Researcher: The target is MoaD, a molybdenum cofactor biosynthesis protein from a hydrocarbon metagenome: MKVNLRFFARFRELIGTEVEVDAEDGATVADAIRQACAGSPEGRAAIFSDSGTFQEHVILMLNGKRLDAGIAADTKVADGDLIAVFPPVAGG

The starting binder is a nanobody, numbered sequentially along its chain: QVQLQESGGGLVQAGGSLRLSCAASGNLSSNVIMGWYRQAPGKEREFVAGIFDGKTHYADSVKGRFTISRDNAKNTVYLQMNSLKPEDTAVYYCAALDLERLAEYWGQGTQVTVSS

Folding the sequences together gives this model.
């Protein structure tokens, strides 16, 4: 299934403005973002910690709605989904 | 179309202070991340400070010295820079990331130079 990703600011510079991934059935939002970073080790490190969780305060949008980064590993993607990834802002 | 206009840059001695302003004009949504980035010669542009929904975030190198604030009525964001160091020398860019429009906007930058 096709998932489209948009990256902004430093993430755009490291990864690219738009990335389309071909995600397997059952893939999550986090899986799709990780797949989009495959060609950019710096991009992956900017978005994900060494443990594989999102860096603090990364902002995610799924189909125009805010998605908490803490549940992105549990949120499945669907064909035609649009994921937008914005760099960190204030914690808490 | 949205435009960002920075002001307040300049030359200051180490230990001094500057306040940057960024006025946004045009049709931003209500769901916008505002922030400051900087780029020193020969370096990549780096995040400095951001504000969204009343919450702030700072790069480790500026935490405790810089304060970002926003006047929603004037659609203006500020960066108060205290205890400036020579390594803070850079062009400072204002950025607006519009979550609803999926758009990013950048100012032209303002030079900050900190002499020893």
């Amino acid at each position: 299934m096709k998932v489209n990703l948009r990256f902004f600011a430093r993430f755009r510079e490291l990864i690219g403005t738009e990335v389309e991934v071909d995600a397997e059935d059952g893939a999550t939002v986090a899986d799709a973002i990780r797949q989009a970073c495959a060609g950019s080790p710096e991009g992956r490190a900017a978005i994900f910690s060494d443990s594989g969780t999102f860096q603090e305060h990364v902002i995610l949008m799924l189909n125009g709605k805010r998605l908490d980064a803490g549940i992105a590993a549990d949120t499945k993607v669907a064909d035609g989904d649009l994921i937008a990834v914005f760099p960190p802002v204030a914690g808490g | 179309q949205v435009q960002l206009q920075e002001s307040g840059g300049g030359l200051v001695q180490a230990g001094g202070s500057l306040r940057l302003s960024c006025a946004a004009s045009g049709n931003l949504s209500s769901n916008v991340i505002m922030g400051w980035y900087r780029q020193a010669p020969g370096k990549e542009r780096e995040f400095v400070a951001g504000i969204f929904d009343g919450k702030t975030h700072y790069a480790d190198s500026v935490k405790g010295r810089f304060t970002i604030s926003r006047d929603n009525a004037k659609n203006t964001v500020y960066l108060q820079m205290n205890s400036l160091k020579p390594e803070d020398t850079a062009v400072y860019y204002c950025a607006a990331l519009d979550l609803e429009r999926l758009a990013e906007y950048w100012g032209q930058g303002t030079q900050v130079t900190v002499s020893s």

What does the site look like?

Modeller: The target's strands present a largely hydrophobic face of F8, I59, M61, L82, A84 and F86, with R6 alongside. Loop residues A9 and R66 and the charged helical residues R10, R12 and E13 border it, as does the C-terminal tail from P87 onward. The binder starts with CDR3 on the face, CDR2 along the tail, and I33 of CDR1 touching both. All structures and outcomes here are computed, so every effect on binding is a prediction.

Researcher: Each trial is compared with the incumbent, the best design so far. What does F52W do in the binder's CDR2?

Modeller: It is predicted to be neutral. F52 rests on the target's I59, and the larger tryptophan keeps that contact while reaching R66 and V89. There seems to be room for the bigger ring but little reward, so F52 stays.

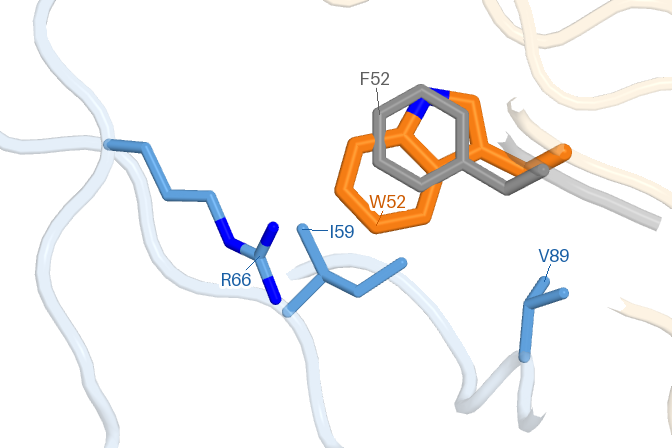
F52W beside the target's I59, R66 and V89, with the old side chain gray, the new one orange and target residues blue. Only one of the repeated predictions is pictured each time, with dashes for its possible hydrogen bonds; some don't hold up in repeat predictions, and the text doesn't count them.

Researcher: And H57Y, also in CDR2?

Modeller: Predicted affinity is about the same. The binder's histidine touches the target's own H57, along with V89 and A90, and tyrosine keeps all but A90. Elsewhere, the binder's F52 gains contact with R66 and its E104 with F8. The two rings appear interchangeable here, and the incumbent stands.

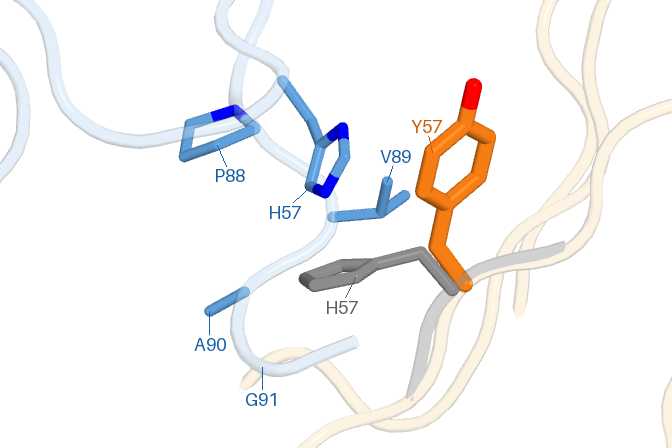
H57Y with the target's H57 and tail residues P88 to G91.

Researcher: What about giving CDR2 a new side chain with G50N?

Modeller: Predicted affinity rises. Glycine has no steady contact with the target, whereas asparagine hydrogen-bonds to the backbone of P88 and lies against V89. Proline's backbone can only accept a hydrogen bond, and an amide is a good donor, so this probably helps secure the tail. Although the binder's I33 loses touch with I59, G50N becomes the incumbent.

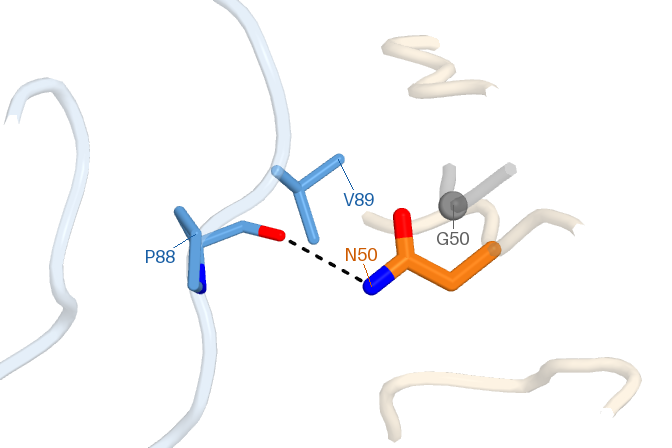
G50N next to the target's P88 and V89.

Researcher: How does E104Y fare in CDR3?

Modeller: It is computed to be strongly unfavorable. The glutamate hydrogen-bonds to the backbone of the target's A9 and lies along R12, forming a salt bridge with it. The tyrosine variant cannot be placed reliably on the target, so its contacts are unknown. I infer that a bulky, uncharged ring cannot replace the carboxylate.

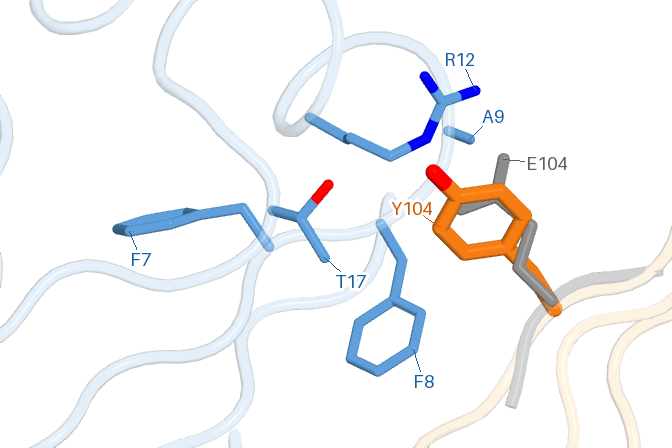
E104Y laid onto the earlier design's pose, near the target's F8, A9 and R12.

Researcher: What happens with L102R, in the same loop?

Modeller: Predicted affinity falls steeply. The leucine sits against the target's F8, L82 and F86, while its backbone hydrogen-bonds to R6. Arginine yields no dependable model of the complex. It would bring a positive charge onto a hydrophobic patch beside the positive R6, which may explain the loss.

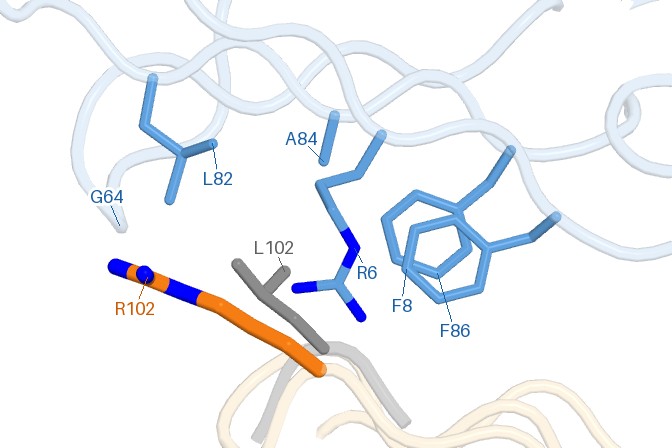
L102R superimposed on the earlier design's pose, among the target's R6, F8, L82 and F86.

Researcher: And I33F in CDR1?

Modeller: That is predicted to be highly deleterious. Isoleucine touches both F86 on the target's face and V89 in its tail. With phenylalanine, the binder's position is uncertain. The ring is still hydrophobic, so a mismatch in shape is the likelier problem.

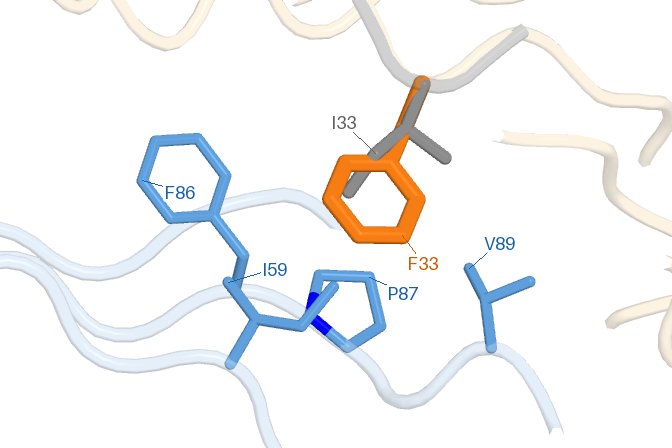
I33F overlaid on the earlier design's pose, by the target's I59, F86, P87 and V89.

Researcher: What does L99M do in CDR3?

Modeller: It is computed to be favorable. Leucine contacts the target's M61 and F86, and methionine keeps both while extending to I59, which the binder's F52 stops touching. The longer, unbranched chain probably follows this hydrophobic surface more closely. The incumbent is now G50N+L99M.

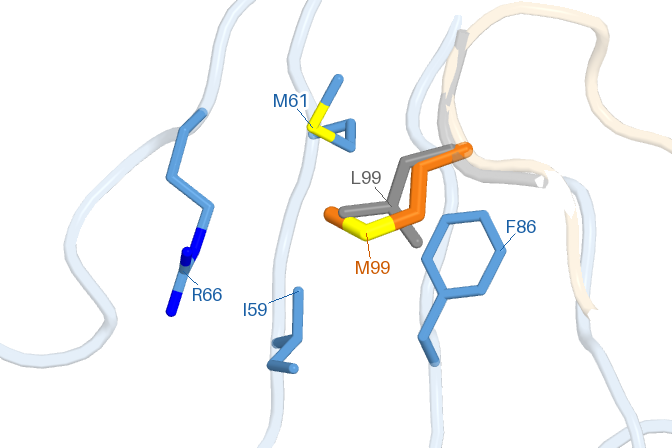
L99M with the target's I59, M61, R66 and F86.

Researcher: How about N31D in CDR1?

Modeller: Predicted affinity is much lower. Neither asparagine nor aspartate has a steady contact with the target, yet the binder's N50 loses V89 and its M99 loses M61. The new charge might alter the loop and its neighbors, but direct contacts do not explain the result.

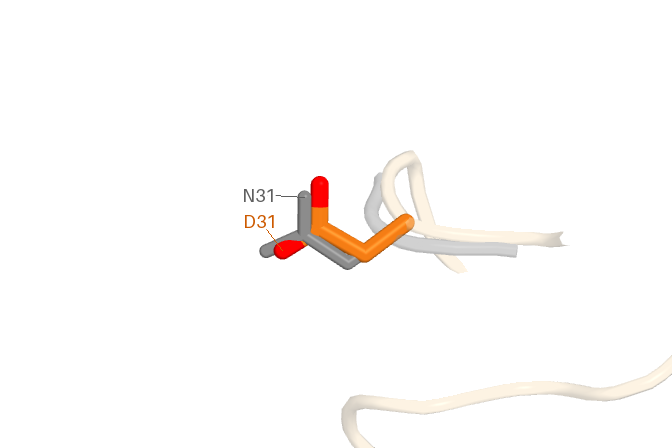
N31D, with no target residue close enough to be drawn.

Researcher: What comes of N50E?

Modeller: The mutation is predicted to be strongly deleterious. Glutamate still touches the target's V89, but the hydrogen bond to P88 is gone, as expected for a carboxylate with no hydrogen to donate. The binder also loses I33's contact with F86, E44's salt bridge with R10, and a backbone hydrogen bond between its T56 and the target's A90. Touching V89 does not seem to be enough.

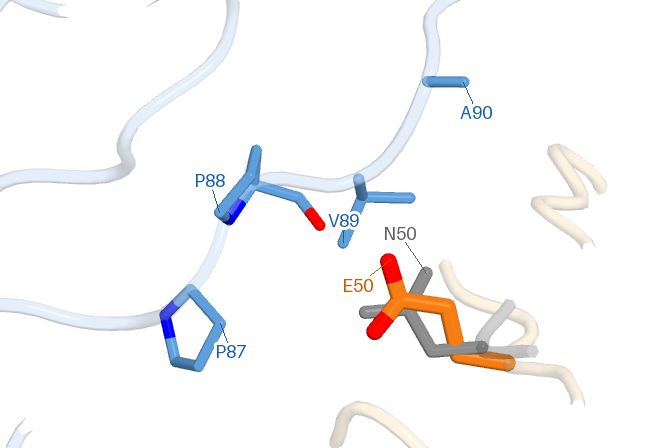
N50E beside the target's P87, P88, V89 and A90.

Researcher: And L97S in CDR3?

Modeller: Predicted affinity drops sharply. L97 nestles against the target's A9, F86 and P87, where the face meets the tail. The serine variant has no trustworthy placement. A small polar side chain would presumably leave this nonpolar spot unfilled.

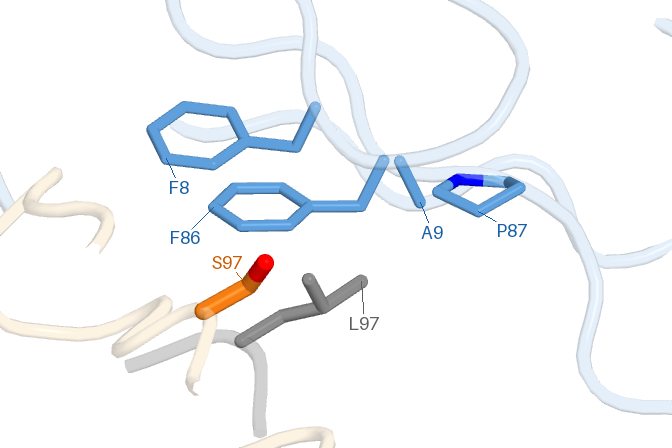
L97S near the target's F8, A9, F86 and P87.

Researcher: What if N50G restores the starting residue there?

Modeller: It is computed to be very unfavorable. The hydrogen bond to the target's P88 disappears, and glycine only grazes V89. The binder's T56 also loses its backbone bond to A90, and its K55 loses contact with G91. This suggests that N50 helps hold the tail along CDR2, and it stays.

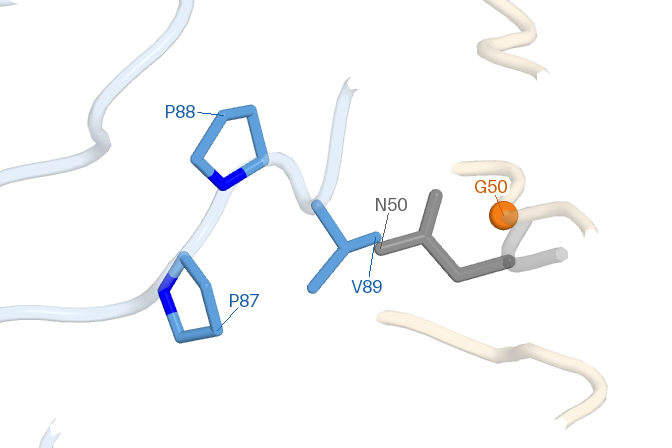
N50G with the target's P87, P88 and V89.

Researcher: How does L102F compare with the incumbent?

Modeller: Its predicted affinity is far lower. Leucine fits against the target's F8, L82 and F86, while the phenylalanine variant cannot be positioned with confidence. Hydrophobicity alone appears insufficient. Both this ring and arginine are larger than leucine, so space may be limited.

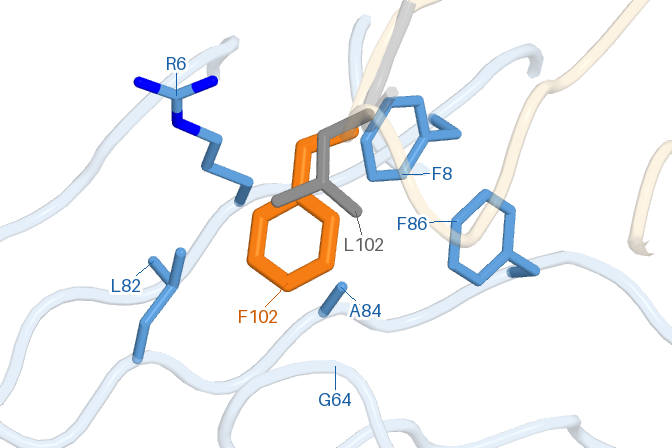
L102F laid onto the earlier design's pose, near the target's R6, F8, L82, A84 and F86.

Researcher: What does H57G do in the binder's CDR2?

Modeller: Predicted affinity is higher. In the incumbent, histidine leans on the target's P88 and V89. Glycine merely brushes V89 and A90, and the binder's K55 loses G91, so the contacts do not account for the gain. Since tyrosine is neutral in the starting design, perhaps either ring slightly crowds the tail, or glycine lets the backbone relax. The incumbent becomes G50N+H57G+L99M.

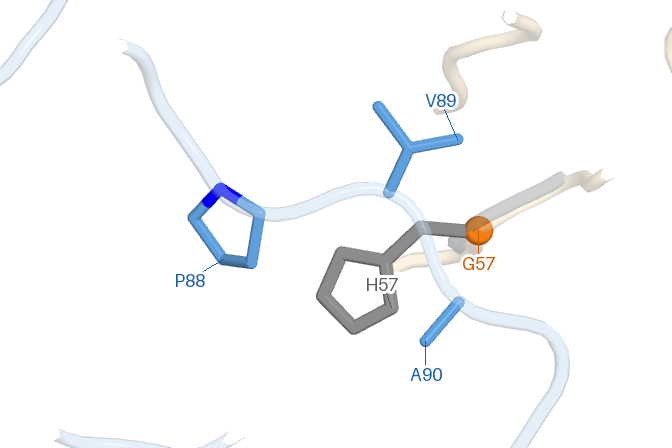
H57G beside the target's P88, V89 and A90.

Researcher: And L102E?

Modeller: It is predicted to be severely deleterious. Glutamate keeps the backbone hydrogen bond to the target's R6 and adds a salt bridge with it. It still touches F8 and reaches A84, but gives up L82 and F86. The binder's R45 also loses its salt bridge with E13, though it escapes the like charge of R12. The new ion pair apparently cannot repay the lost hydrophobic fit, which arginine and phenylalanine may also fail to reproduce.

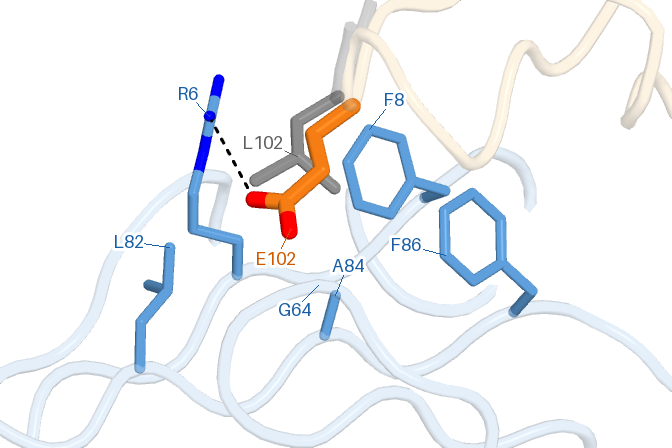
L102E among the target's R6, F8, L82, A84 and F86.

Researcher: What about I51T in CDR2?

Modeller: Predicted affinity is essentially unchanged. Isoleucine and threonine alike make only glancing contact with the target's V89, so this side chain probably contributes little to the interface. The incumbent keeps I51.

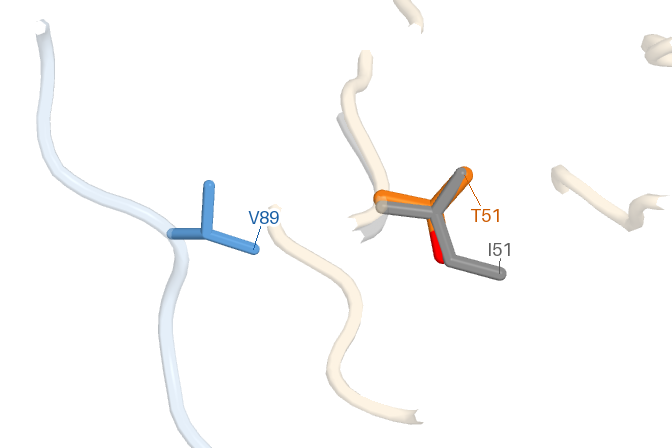
I51T near the target's V89.

Researcher: How does I33L fare?

Modeller: Predicted affinity falls a long way. Leucine keeps the target's V89 but loses F86, and the binder's M99 loses M61. A new backbone hydrogen bond from the binder's G57 to V89 does not compensate. Leucine is the same size as isoleucine, so, taken with I33F, this suggests that branching close to the backbone is what suits the space.

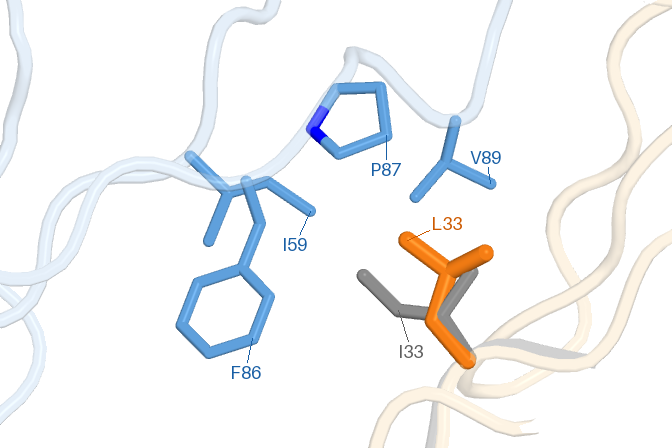
I33L with the target's I59, F86, P87 and V89.

Researcher: And the opposite exchange in CDR3, L97I?

Modeller: That one is predicted to be neutral. Isoleucine keeps the target's F86 and P87 and trades A9 for F8. Given the serine result, this position seems to need hydrophobic bulk while tolerating either branching pattern. L97 stays.

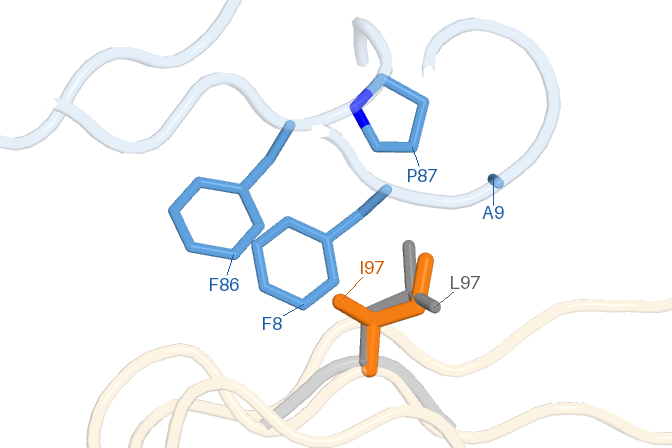
L97I beside the target's F8, A9, F86 and P87.

Researcher: What does N50G do now that the binder has G57?

Modeller: Predicted affinity is lower, though by less than in the previous N50G trial. The hydrogen bond to the target's P88 goes again and V89 is only skimmed, while the binder's I33 regains I59. Asparagine is favored with either histidine or glycine at position 57, and the incumbent holds.

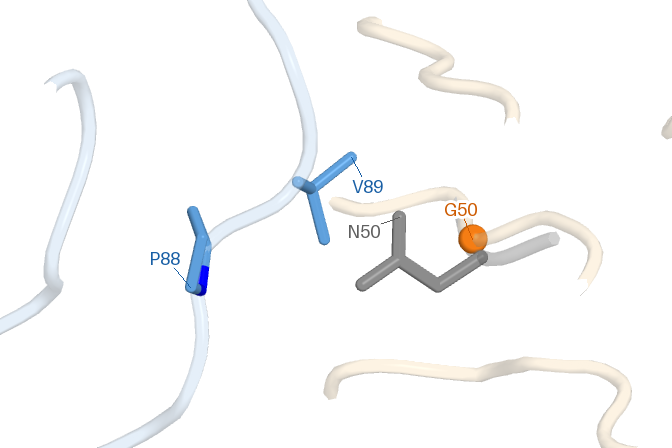
N50G next to the target's P88 and V89.

Researcher: Which design comes out best overall?

Modeller: G50N+H57G+L99M, which has a confidently modelled interface and a predicted affinity far higher than the start's: QVQLQESGGGLVQAGGSLRLSCAASGNLSSNVIMGWYRQAPGKEREFVANIFDGKTGYADSVKGRFTISRDNAKNTVYLQMNSLKPEDTAVYYCAALDMERLAEYWGQGTQVTVSS

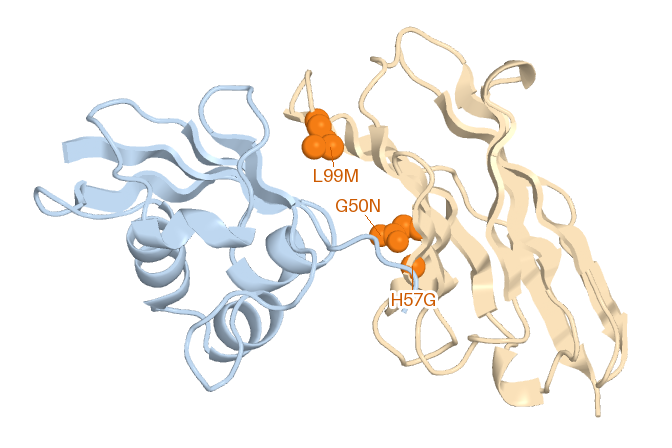
The whole final complex, with the target pale blue, the binder pale orange and the side chains that differ from the start as orange spheres.

Researcher: So what does this target want from a binder?

Modeller: On the hydrophobic face around the target's F86, the predictions favor well-fitted, nonaromatic side chains. In the binder, that means isoleucine at 33, leucine or isoleucine at 97, methionine at 99 and leucine at 102, whose backbone also bonds to R6.

Along the target's tail, they favor asparagine at binder position 50 to hydrogen-bond with P88, and glycine at 57, while T56 pairs with the backbone of A90. At the charged edge, they favor keeping the binder's E104 against A9 and R12. Its framework residues E44 and R45 form salt bridges with R10 and E13, though no trial tests them directly. Positions 51 and 52 tolerate the substitutions tried.

The predictions argue against phenylalanine at 33 or 102, leucine at 33, a charge at 102, serine at 97, tyrosine at 104, and glutamate or glycine at 50. They also disfavor aspartate at 31, even though that position has no steady contact with the target.